# Fitting an aspartate-rich minibinder to a mixed polar and aromatic surface

This site posed a problem of mixed chemistry. Exposed aromatic rings lay among basic and acidic side chains, spread over helices, strands and loops. A binder had to cover greasy surface while giving the neighbouring polar groups either a partner or access to water.

The target was a cysteine-rich secretory protein family protein from Kingella negevensis, possibly a single domain of it.

Target sequence: MKSSIFSLIVISLLSACATTSNHTTEMLNSINAARAKARTCGDKHFQAAAPLRWNEKLANAAQKHAQEMADNRHFSHNSKDGKKSFDRIKAEGYQFWTTAENIAHGQSNVKEVMKSWLSSPRHCANLMNPNITEVGMAGAYNRNLNETPPVIYWVQDFGEPR

Starting minibinder, 89 residues: DDLDDDLDDDDDDDFDIVVVAGDDDLDDDDVEKLKKIVGDILDQLDDYDDDLSKKNKKKFRKFLDELNNAPKGGPRKFPIIGMDDDDDN

Modelled complex:
């Protein structure tokens, strides 16, 4: 029974590496790649905008709302208890001049949800907004439903900190 | 608006933009920053003619009027203003 504990530790470390997925870099890079070019959202022209910074309070608000939407199959900017996006952002301690929120559901990955938002005039305008400097984004699914494929709910929260 | 879609995202939902004015001690420069933010929101809404966009334009025009009429030189408090959406079923 030598080495069995060591093998379990190695397996646990490999499992931790396999389960430690950080989509933050992919999300931020996709957002800032979109902002780096001038583009038209519907009929409105936007110049290239400055890159956003990731903010953990915005990301926490986004994660919580994405999970609530997924758990309840409820697609809305409003929480089921009636809280609005800015209430959730304030609850994380984020102080702001302005915020904005994009939501979506059903896209399988960051590339697909970003393509969908950029093709939608109002979501595209949020992404290109020159009056914001920070972002957090998340996707969530209901792990209790065994949906195949999982239905992912996406939230993207933007802010200009105060 | 057609609401028979399955699990597709409904990107006819508004963009949820919020302007904060609920704290004390907004000075003249803060009021000018809010005017710019609200002006940009109104410019975004001008391209849309649906009932929700008209409702939101009216709300933000009223808020811009309040900012324009704010007394100079004193701290002001303003409410938090956000977009209405189509979630009241």
């Amino acid at each position: 029974m030598k080495s069995s504990i060591f093998s379990l530790i190695v397996i646990s470390l490999l499992s931790a590496c396999a389960t430690t997925s950080n989509h933050t870099t992919e999300m931020l890079n996709s957002i800032n790649a979109a902002r780096a070019k001038a583009r038209t959202c519907g009929d409105k022209h936007f110049q290239a905008a400055a890159p956003l910074r990731w903010n953990e309070k915005l990301a926490n608000a986004a994660q919580k709302h994405a999970q609530e939407m997924a758990d309840n199959r409820h697609f809305s900017h409003n929480s089921k208890d009636g809280k609005k996006s800015f209430d959730r952002i304030k609850a994380e301690g984020y102080q702001f001049w302005t915020t904005a929120e994009n939501i979506a559901h059903g896209q399988s990955n960051v590339k697909e949800v970003m393509k969908s938002w950029l093709s939608s005039p109002r979501h595209c305008a949020n992404l290109m907004n020159p009056n914001i400097t920070e972002v957090g984004m998340a996707g969530a699914y209901n792990r209790n439903l065994n949906e195949t494929p999982p239905v992912i709910y996406w939230v993207q929260d933007f802010g200009e900190p105060r | 608006d057609d609401l028979d879609d399955d699990l597709d995202d409904d990107d006819d939902d508004d963009f949820d933009i919020v302007v904060v004015a609920g704290d004390d001690d907004l000075d003249d420069d803060d009021v000018e920053k809010l005017k710019k933010i609200v002006g940009d929101i109104l410019d975004q809404l001008d391209d849309y003619d649906d009932d929700l966009s008209k409702k939101n334009k009216k709300k933000f025009r009223k808020f811009l009027d309040e900012l324009n009429n704010a007394p100079k030189g004193g701290p002001r408090k303003f409410p938090i203003i956000g977009m209405d959406d189509d979630d009241d079923n």

All structures and binding outcomes here were predicted by computer, not measured. Each variant was made from the working design, the best so far, and replaced it only when predicted to bind better. Substituted positions always belong to the binder.

## Variant 1

The substitutions were D to Q at position 23, D to F at 47 and D to N at 50. These aspartates had formed salt bridges with target R162, K44 and R122, respectively. Predicted binding was preserved, and the working design stayed. Q23 hydrogen-bonded to target K90, F47 in the first helix lay against target D43 and K44, and N50 had no lasting contact. New contacts may have offset the lost charge pairs.

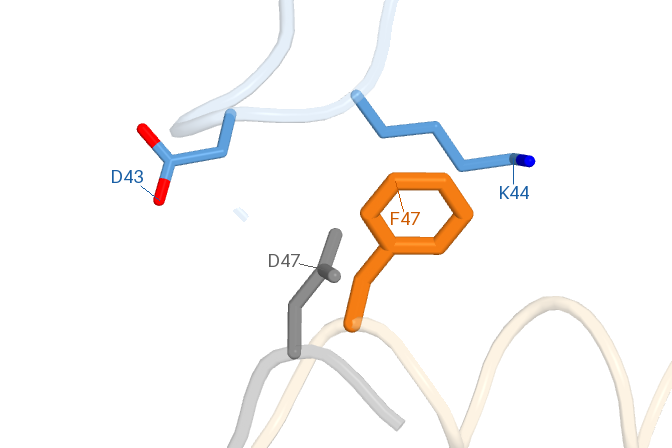
D to F at position 47 beside target D43 and K44, with the old side chain gray, the new one orange and target residues blue. Dashes in these pictures mark polar contacts in a single prediction; the discussion ignores those that don't recur across predictions.

## Variant 2

This variant combined L to R at position 34, I to E at 37 and D to N at 87. In the first helix, L34 had rested on target W97 and I37 on target T98, while D87 had no steady partner. Modelled affinity fell, and the variant was dropped. R34 still met W97 and paired with target E160, E37 hydrogen-bonded to T98 but sat near E160's like charge, and N87 stayed free. Charging a hydrophobic helix face was a plausible cause, though no substitution was isolated.

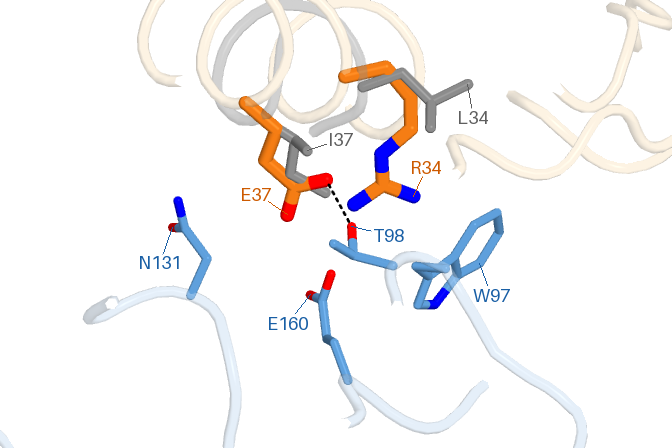
L to R at position 34 and I to E at 37, with target W97, T98, N131 and E160.

## Variant 3

A loop received D to Y at position 23 and D to E at 24. D23 had paired with target R162, which D24 only grazed. Binding was expected to be neither stronger nor weaker, so neither was kept. Y23 lay against target Q95, F96 and R162 and hydrogen-bonded to the F96 backbone, while E24 made a backbone hydrogen bond with R162. These contacts apparently only made up for the salt bridge.

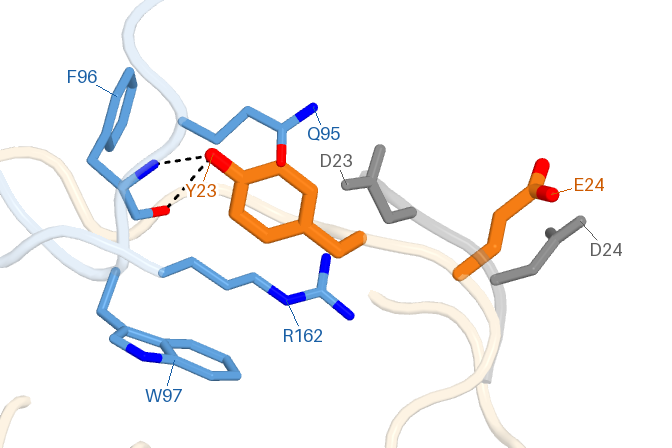
D to Y at position 23 and D to E at 24, with target Q95, F96, W97 and R162.

## Variant 4

The substitution was D to N at position 85, a loop residue that had brushed target N78. Once it was made, the predicted interaction matched the working design, which stayed. N85 only skimmed target H77, suggesting that charge mattered little at this fringe.

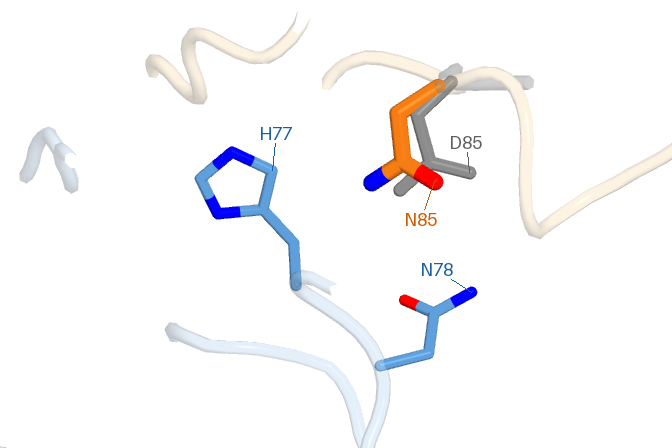
D to N at position 85, with target H77 and N78.

## Variant 5

D to R at position 87 reversed the charge of a loop residue with no steady contact. Predicted binding was preserved, and the change was not kept. R87 hydrogen-bonded to target S76, a bond perhaps too exposed to water to add much.

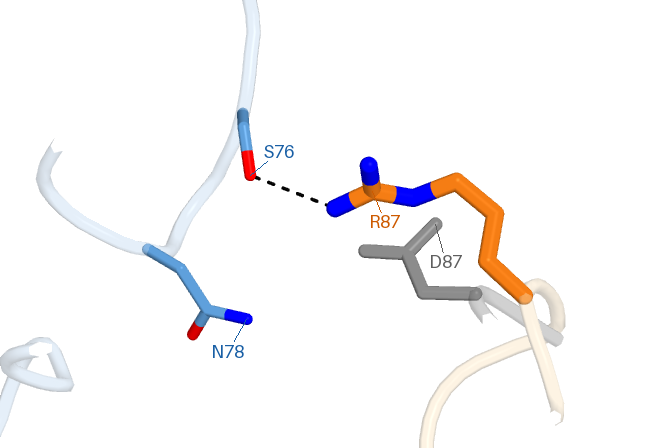
D to R at position 87, with target S76 and N78 and the old binder overlaid on the new pose.

## Variant 6

This variant paired D to I at position 16 with Y to D at 48. On the binder's strand, D16 had touched target H77 and hydrogen-bonded to target S85, close to the like charge of target E101. Y48 had rested on target P121 and R122. Modelled affinity held steady, and the working design stayed. I16 kept H77 and formed a backbone hydrogen bond with E101, while D48 lost contact. Either the effects cancelled or both were small.

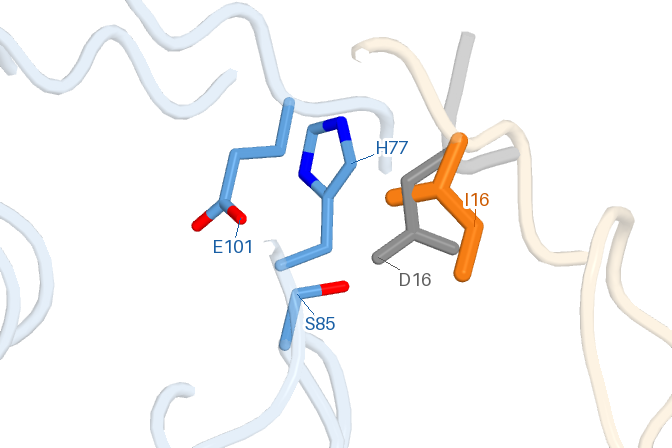
D to I at position 16, with target H77, S85 and E101.

## Variant 7

S to A at position 53, in the second helix, removed a hydroxyl from a residue that had hydrogen-bonded to target R122. Binding was expected to be neither stronger nor weaker, and serine stayed. A53 scarcely reached R122, so the bond seemed dispensable.

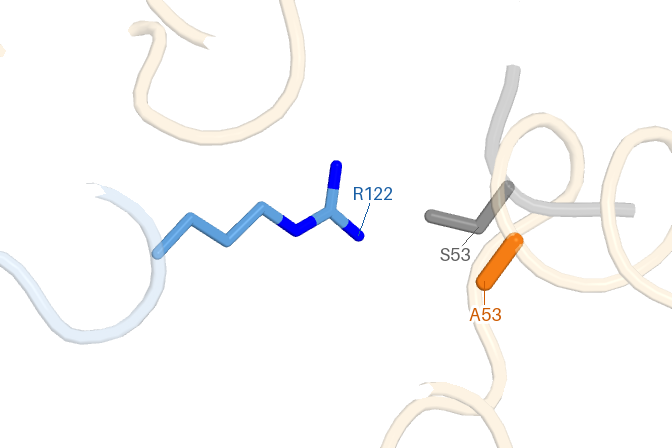
S to A at position 53, with target R122.

## Variant 8

The substitution was D to S at position 14, a loop residue linked to target H77 by a backbone hydrogen bond. The modelled interaction was preserved, and aspartate was retained. S14 lost that bond and only grazed target R122, suggesting that the bond contributed little.

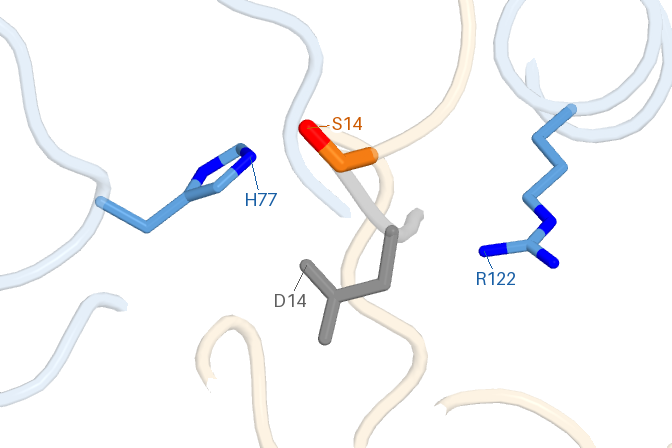
D to S at position 14, with target H77 and R122.

## Variant 9

The substitutions were D to I at position 16, K to R at 59 and I to Y at 81. Only D16 had steady contacts, with target H77 and S85. Predicted binding was impaired, and the variant was dropped. I16 behaved as in variant 6, and neither R59 nor Y81 engaged the target. Elsewhere, binder L26 left target W97, and binder I37 shifted from target T98 to W97. Similar shifts occurred without penalty in variant 4, so the contacts did not explain the decline.

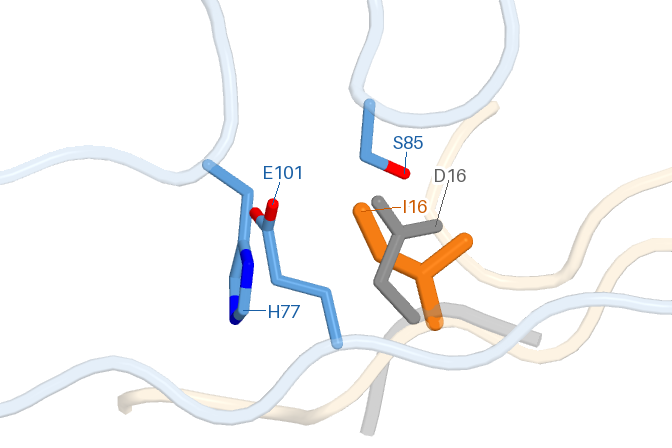
D to I at position 16, with target H77, S85 and E101.

## Variant 10

Three loop residues changed: F to D at position 15, V to I at 20 and D to Y at 85. F15 had lain against target R122, V20 had skimmed target F96, W97 and R162, and D85 had brushed target N78. Modelled affinity fell, so the working design stayed. D15 only grazed target H77, I20 formed a backbone hydrogen bond with W97, and Y85 had no partner. Aromatic rings pack well against arginine, making the loss of F15 a reasonable but unisolated suspect.

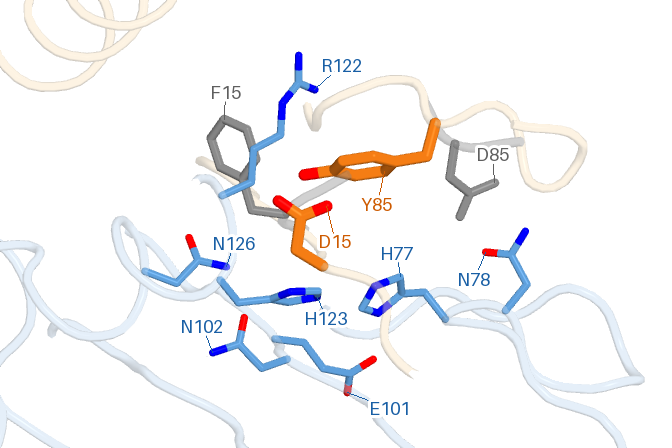
F to D at position 15 and D to Y at 85, with nearby target residues including H77, N78 and R122.

## Variant 11

The N-terminal loop took D to Y at position 8, D to E at 9 and D to G at 13. D8 had been free, D9 had grazed target H105, and D13 had skimmed target F75, H77 and I103. Binding was expected to be neither stronger nor weaker, and none was kept. E9 brushed F75 and H105, while Y8 and G13 had no steady contact. The segment seemed too loosely engaged for these changes to matter.

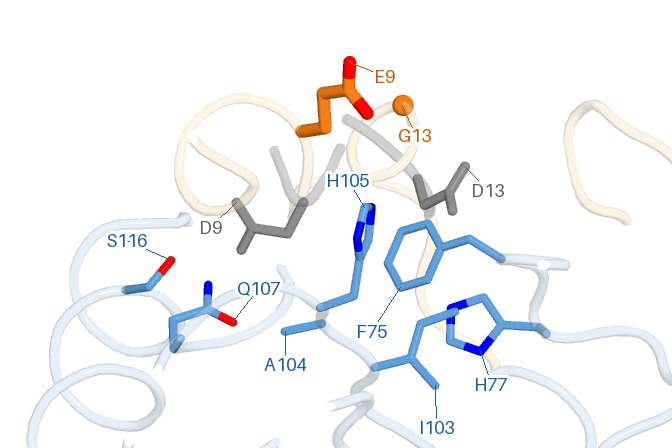
D to E at position 9 and D to G at 13, with target residues including F75, H77, I103 and H105.

## Variant 12

This variant combined V to G at position 18 with K to Y at 36. V18, on the strand, had lightly touched target F96, T98 and T99, and helical K36 had hydrogen-bonded to target N131. The predicted interaction was preserved, leaving the working design in place. G18 still skimmed T98 and T99, and Y36 had no partner. Neither original side chain appeared essential.

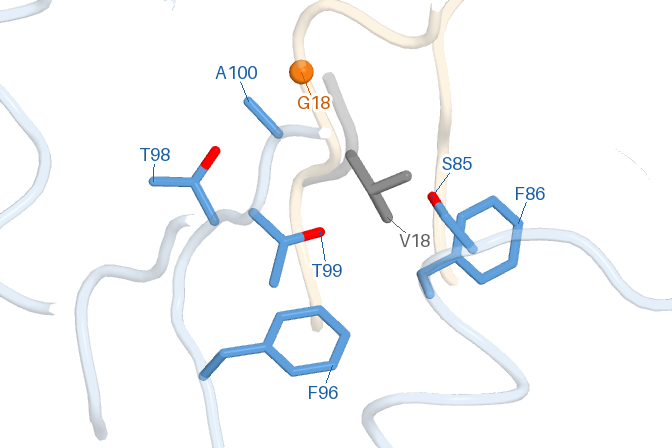
V to G at position 18, with target residues including F96, T98 and T99.

## Variant 13

The substitutions were D to E at position 10, I to V at 17 and S to Y at 53. D10 had been free, I17 had grazed target T98, T99 and A100, and S53 had hydrogen-bonded to target R122. Predicted binding was preserved, and none was kept. E10 stayed free, V17 brushed both threonines, and Y53 both hydrogen-bonded to R122 and lay against it. Together with variant 7, this suggested that position 53 tolerated both small and large side chains.

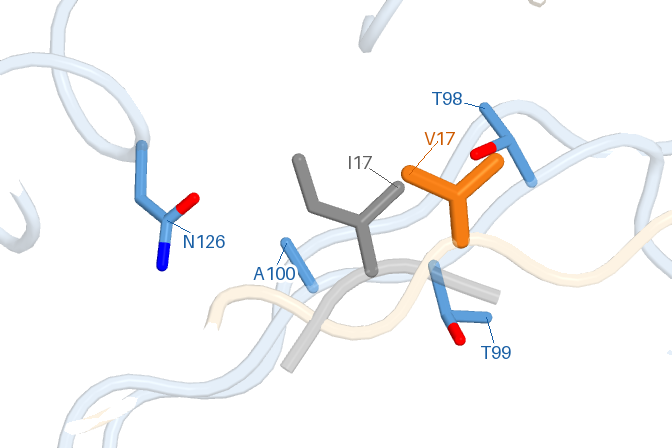
I to V at position 17, with target T98, T99, A100 and N126.

## Variant 14

This variant paired D to L at position 11 with I to L at 37. D11 had no steady contact, and I37 had rested on target T98. Modelled affinity rose, and the variant became the working design. L11 settled against target A104, S116, W117 and H123, while L37 met target W97 and N131. Either the added hydrophobic cover from the loop or a better-fitting shape in the helix could have been responsible.

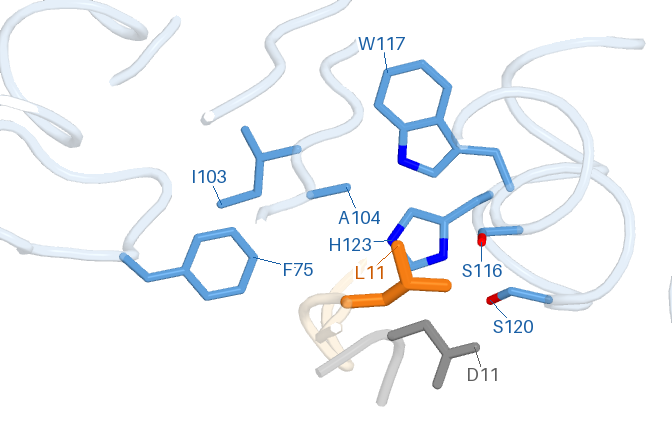
D to L at position 11, with target residues including A104, S116, W117 and H123.

## Variant 15

The substitution was D to N at position 10. In the new working design, D10 had touched target F75 and H105 and shared a backbone hydrogen bond with H105. Binding was expected to be neither stronger nor weaker, and aspartate stayed. N10 lost F75 but kept both H105 contacts, consistent with an attachment that did not depend on charge.

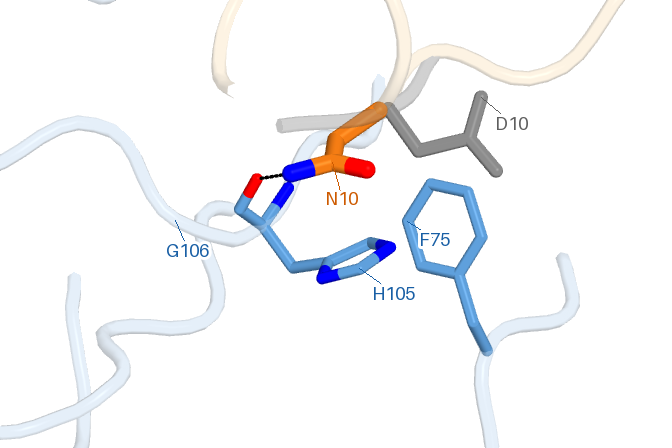
D to N at position 10, with target F75, H105 and G106.

## Variant 16

L to D at position 11 reversed an earlier change, removing the leucine that lay against target A104, S116, W117 and H123. The predicted interaction was preserved, and the working design kept L11. D11 had no steady contact, yet little was lost. This pointed to L37 as the likelier source of the gain in variant 14, despite the well-packed appearance of L11.

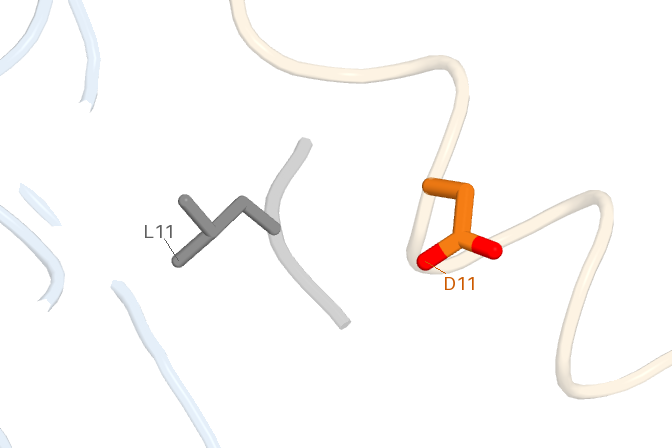
L to D at position 11, with the old binder overlaid on the new pose and no target residue near enough to draw.

## Variant 17

D to F at position 47 was tried alone. In the working design, D47 had leaned on target K44 without its earlier salt bridge. Predicted binding improved, and the substitution was carried forward. F47 covered target D43 and K44, probably helped by the ring's fit against the lysine's hydrocarbon chain. The same contacts had brought no net gain in variant 1, where two other salt bridges were also removed and the background differed.

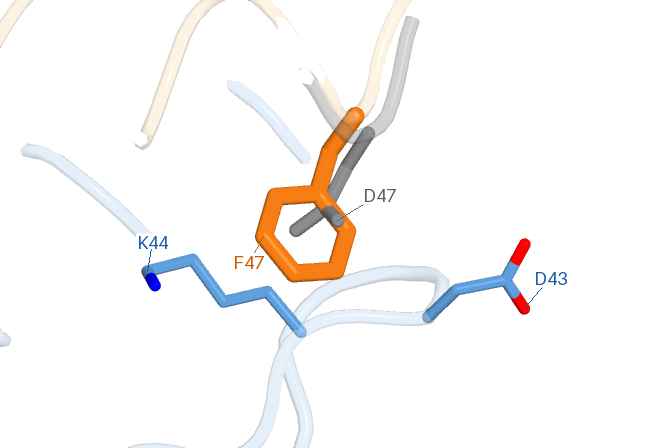
D to F at position 47, with target D43 and K44.

## Variant 18

The substitutions were V to G at position 20, Q to I at 44 and G to Y at 82. V20 had grazed target W97, helical Q44 had brushed target A125, and G82, in a loop, had no steady contact. Modelled affinity rose sharply, and all three were adopted. G20 formed a backbone hydrogen bond with W97, I44 met target F46, and Y82 lay against target K84 and F86. Binder F15 also gained target A125 and N126.

Covering the target's phenylalanines plausibly helped, but no substitution could be credited alone. The W97 backbone bond had also appeared with I20 in variant 10, so it neither required glycine nor guaranteed a gain.

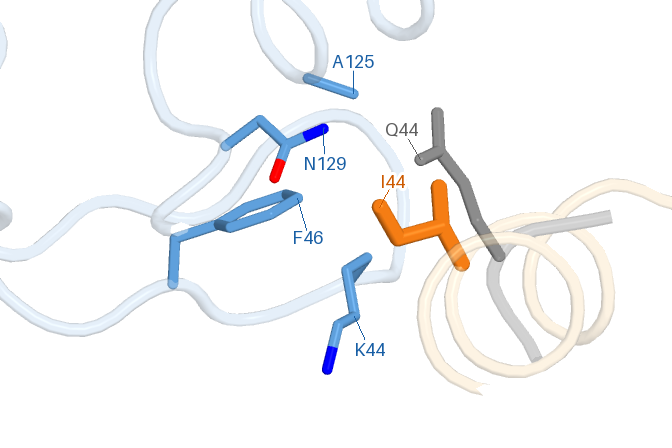
Q to I at position 44, with target K44, F46, A125 and N129.

## The resulting design

Variant 18 was the overall best, with a confidently modelled interface and predicted binding far better than the start. It carried L11, G20, L37, I44, F47 and Y82.

Final sequence: DDLDDDLDDDLDDDFDIVVGAGDDDLDDDDVEKLKKLVGDILDILDFYDDDLSKKNKKKFRKFLDELNNAPKGGPRKFPIIYMDDDDDN

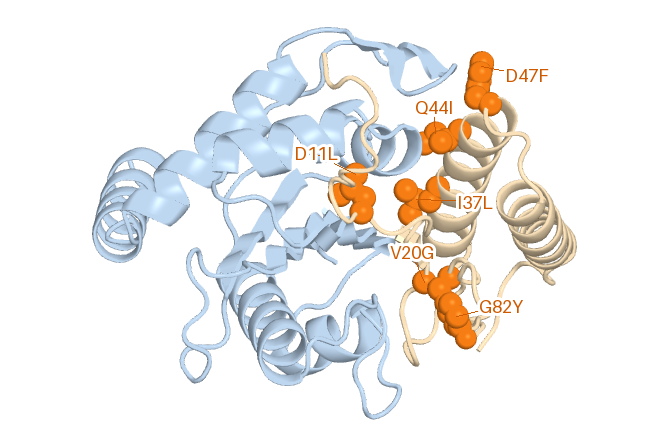
The final complex, with the target pale blue, the binder pale orange and side chains differing from the start as orange spheres.

## What the target wanted from a binder

The predictions favored hydrophobic and aromatic side chains aimed at particular patches. The first helix carried much of the interface, with leucines at 34 and 37 on target W97, isoleucine at 44 on target F46, and phenylalanine at 47 on target D43 and K44. Beyond that helix, binder F15 covered target R122, A125 and N126, and binder I80 and Y82 covered target F86. Support was most direct for F47, indirect for L37, and shared among G20, I44 and Y82.

Backbone hydrogen bonds from binder positions 16, 18 and 20 to target E101, T99 and W97 aligned the chains. Salt bridges from binder D24, K33 and D50 met target R162, E160 and R122, although extra polar contacts alone did not bring predicted gains. Positions 10, 11, 14, 53 and 87 appeared tolerant.

The predictions argued against charging positions 34 and 37, especially with an acid near target E160, and against replacing the ring at 15 with aspartate. Both warnings came from combined substitutions, as did the unexplained decline with I16, R59 and Y81.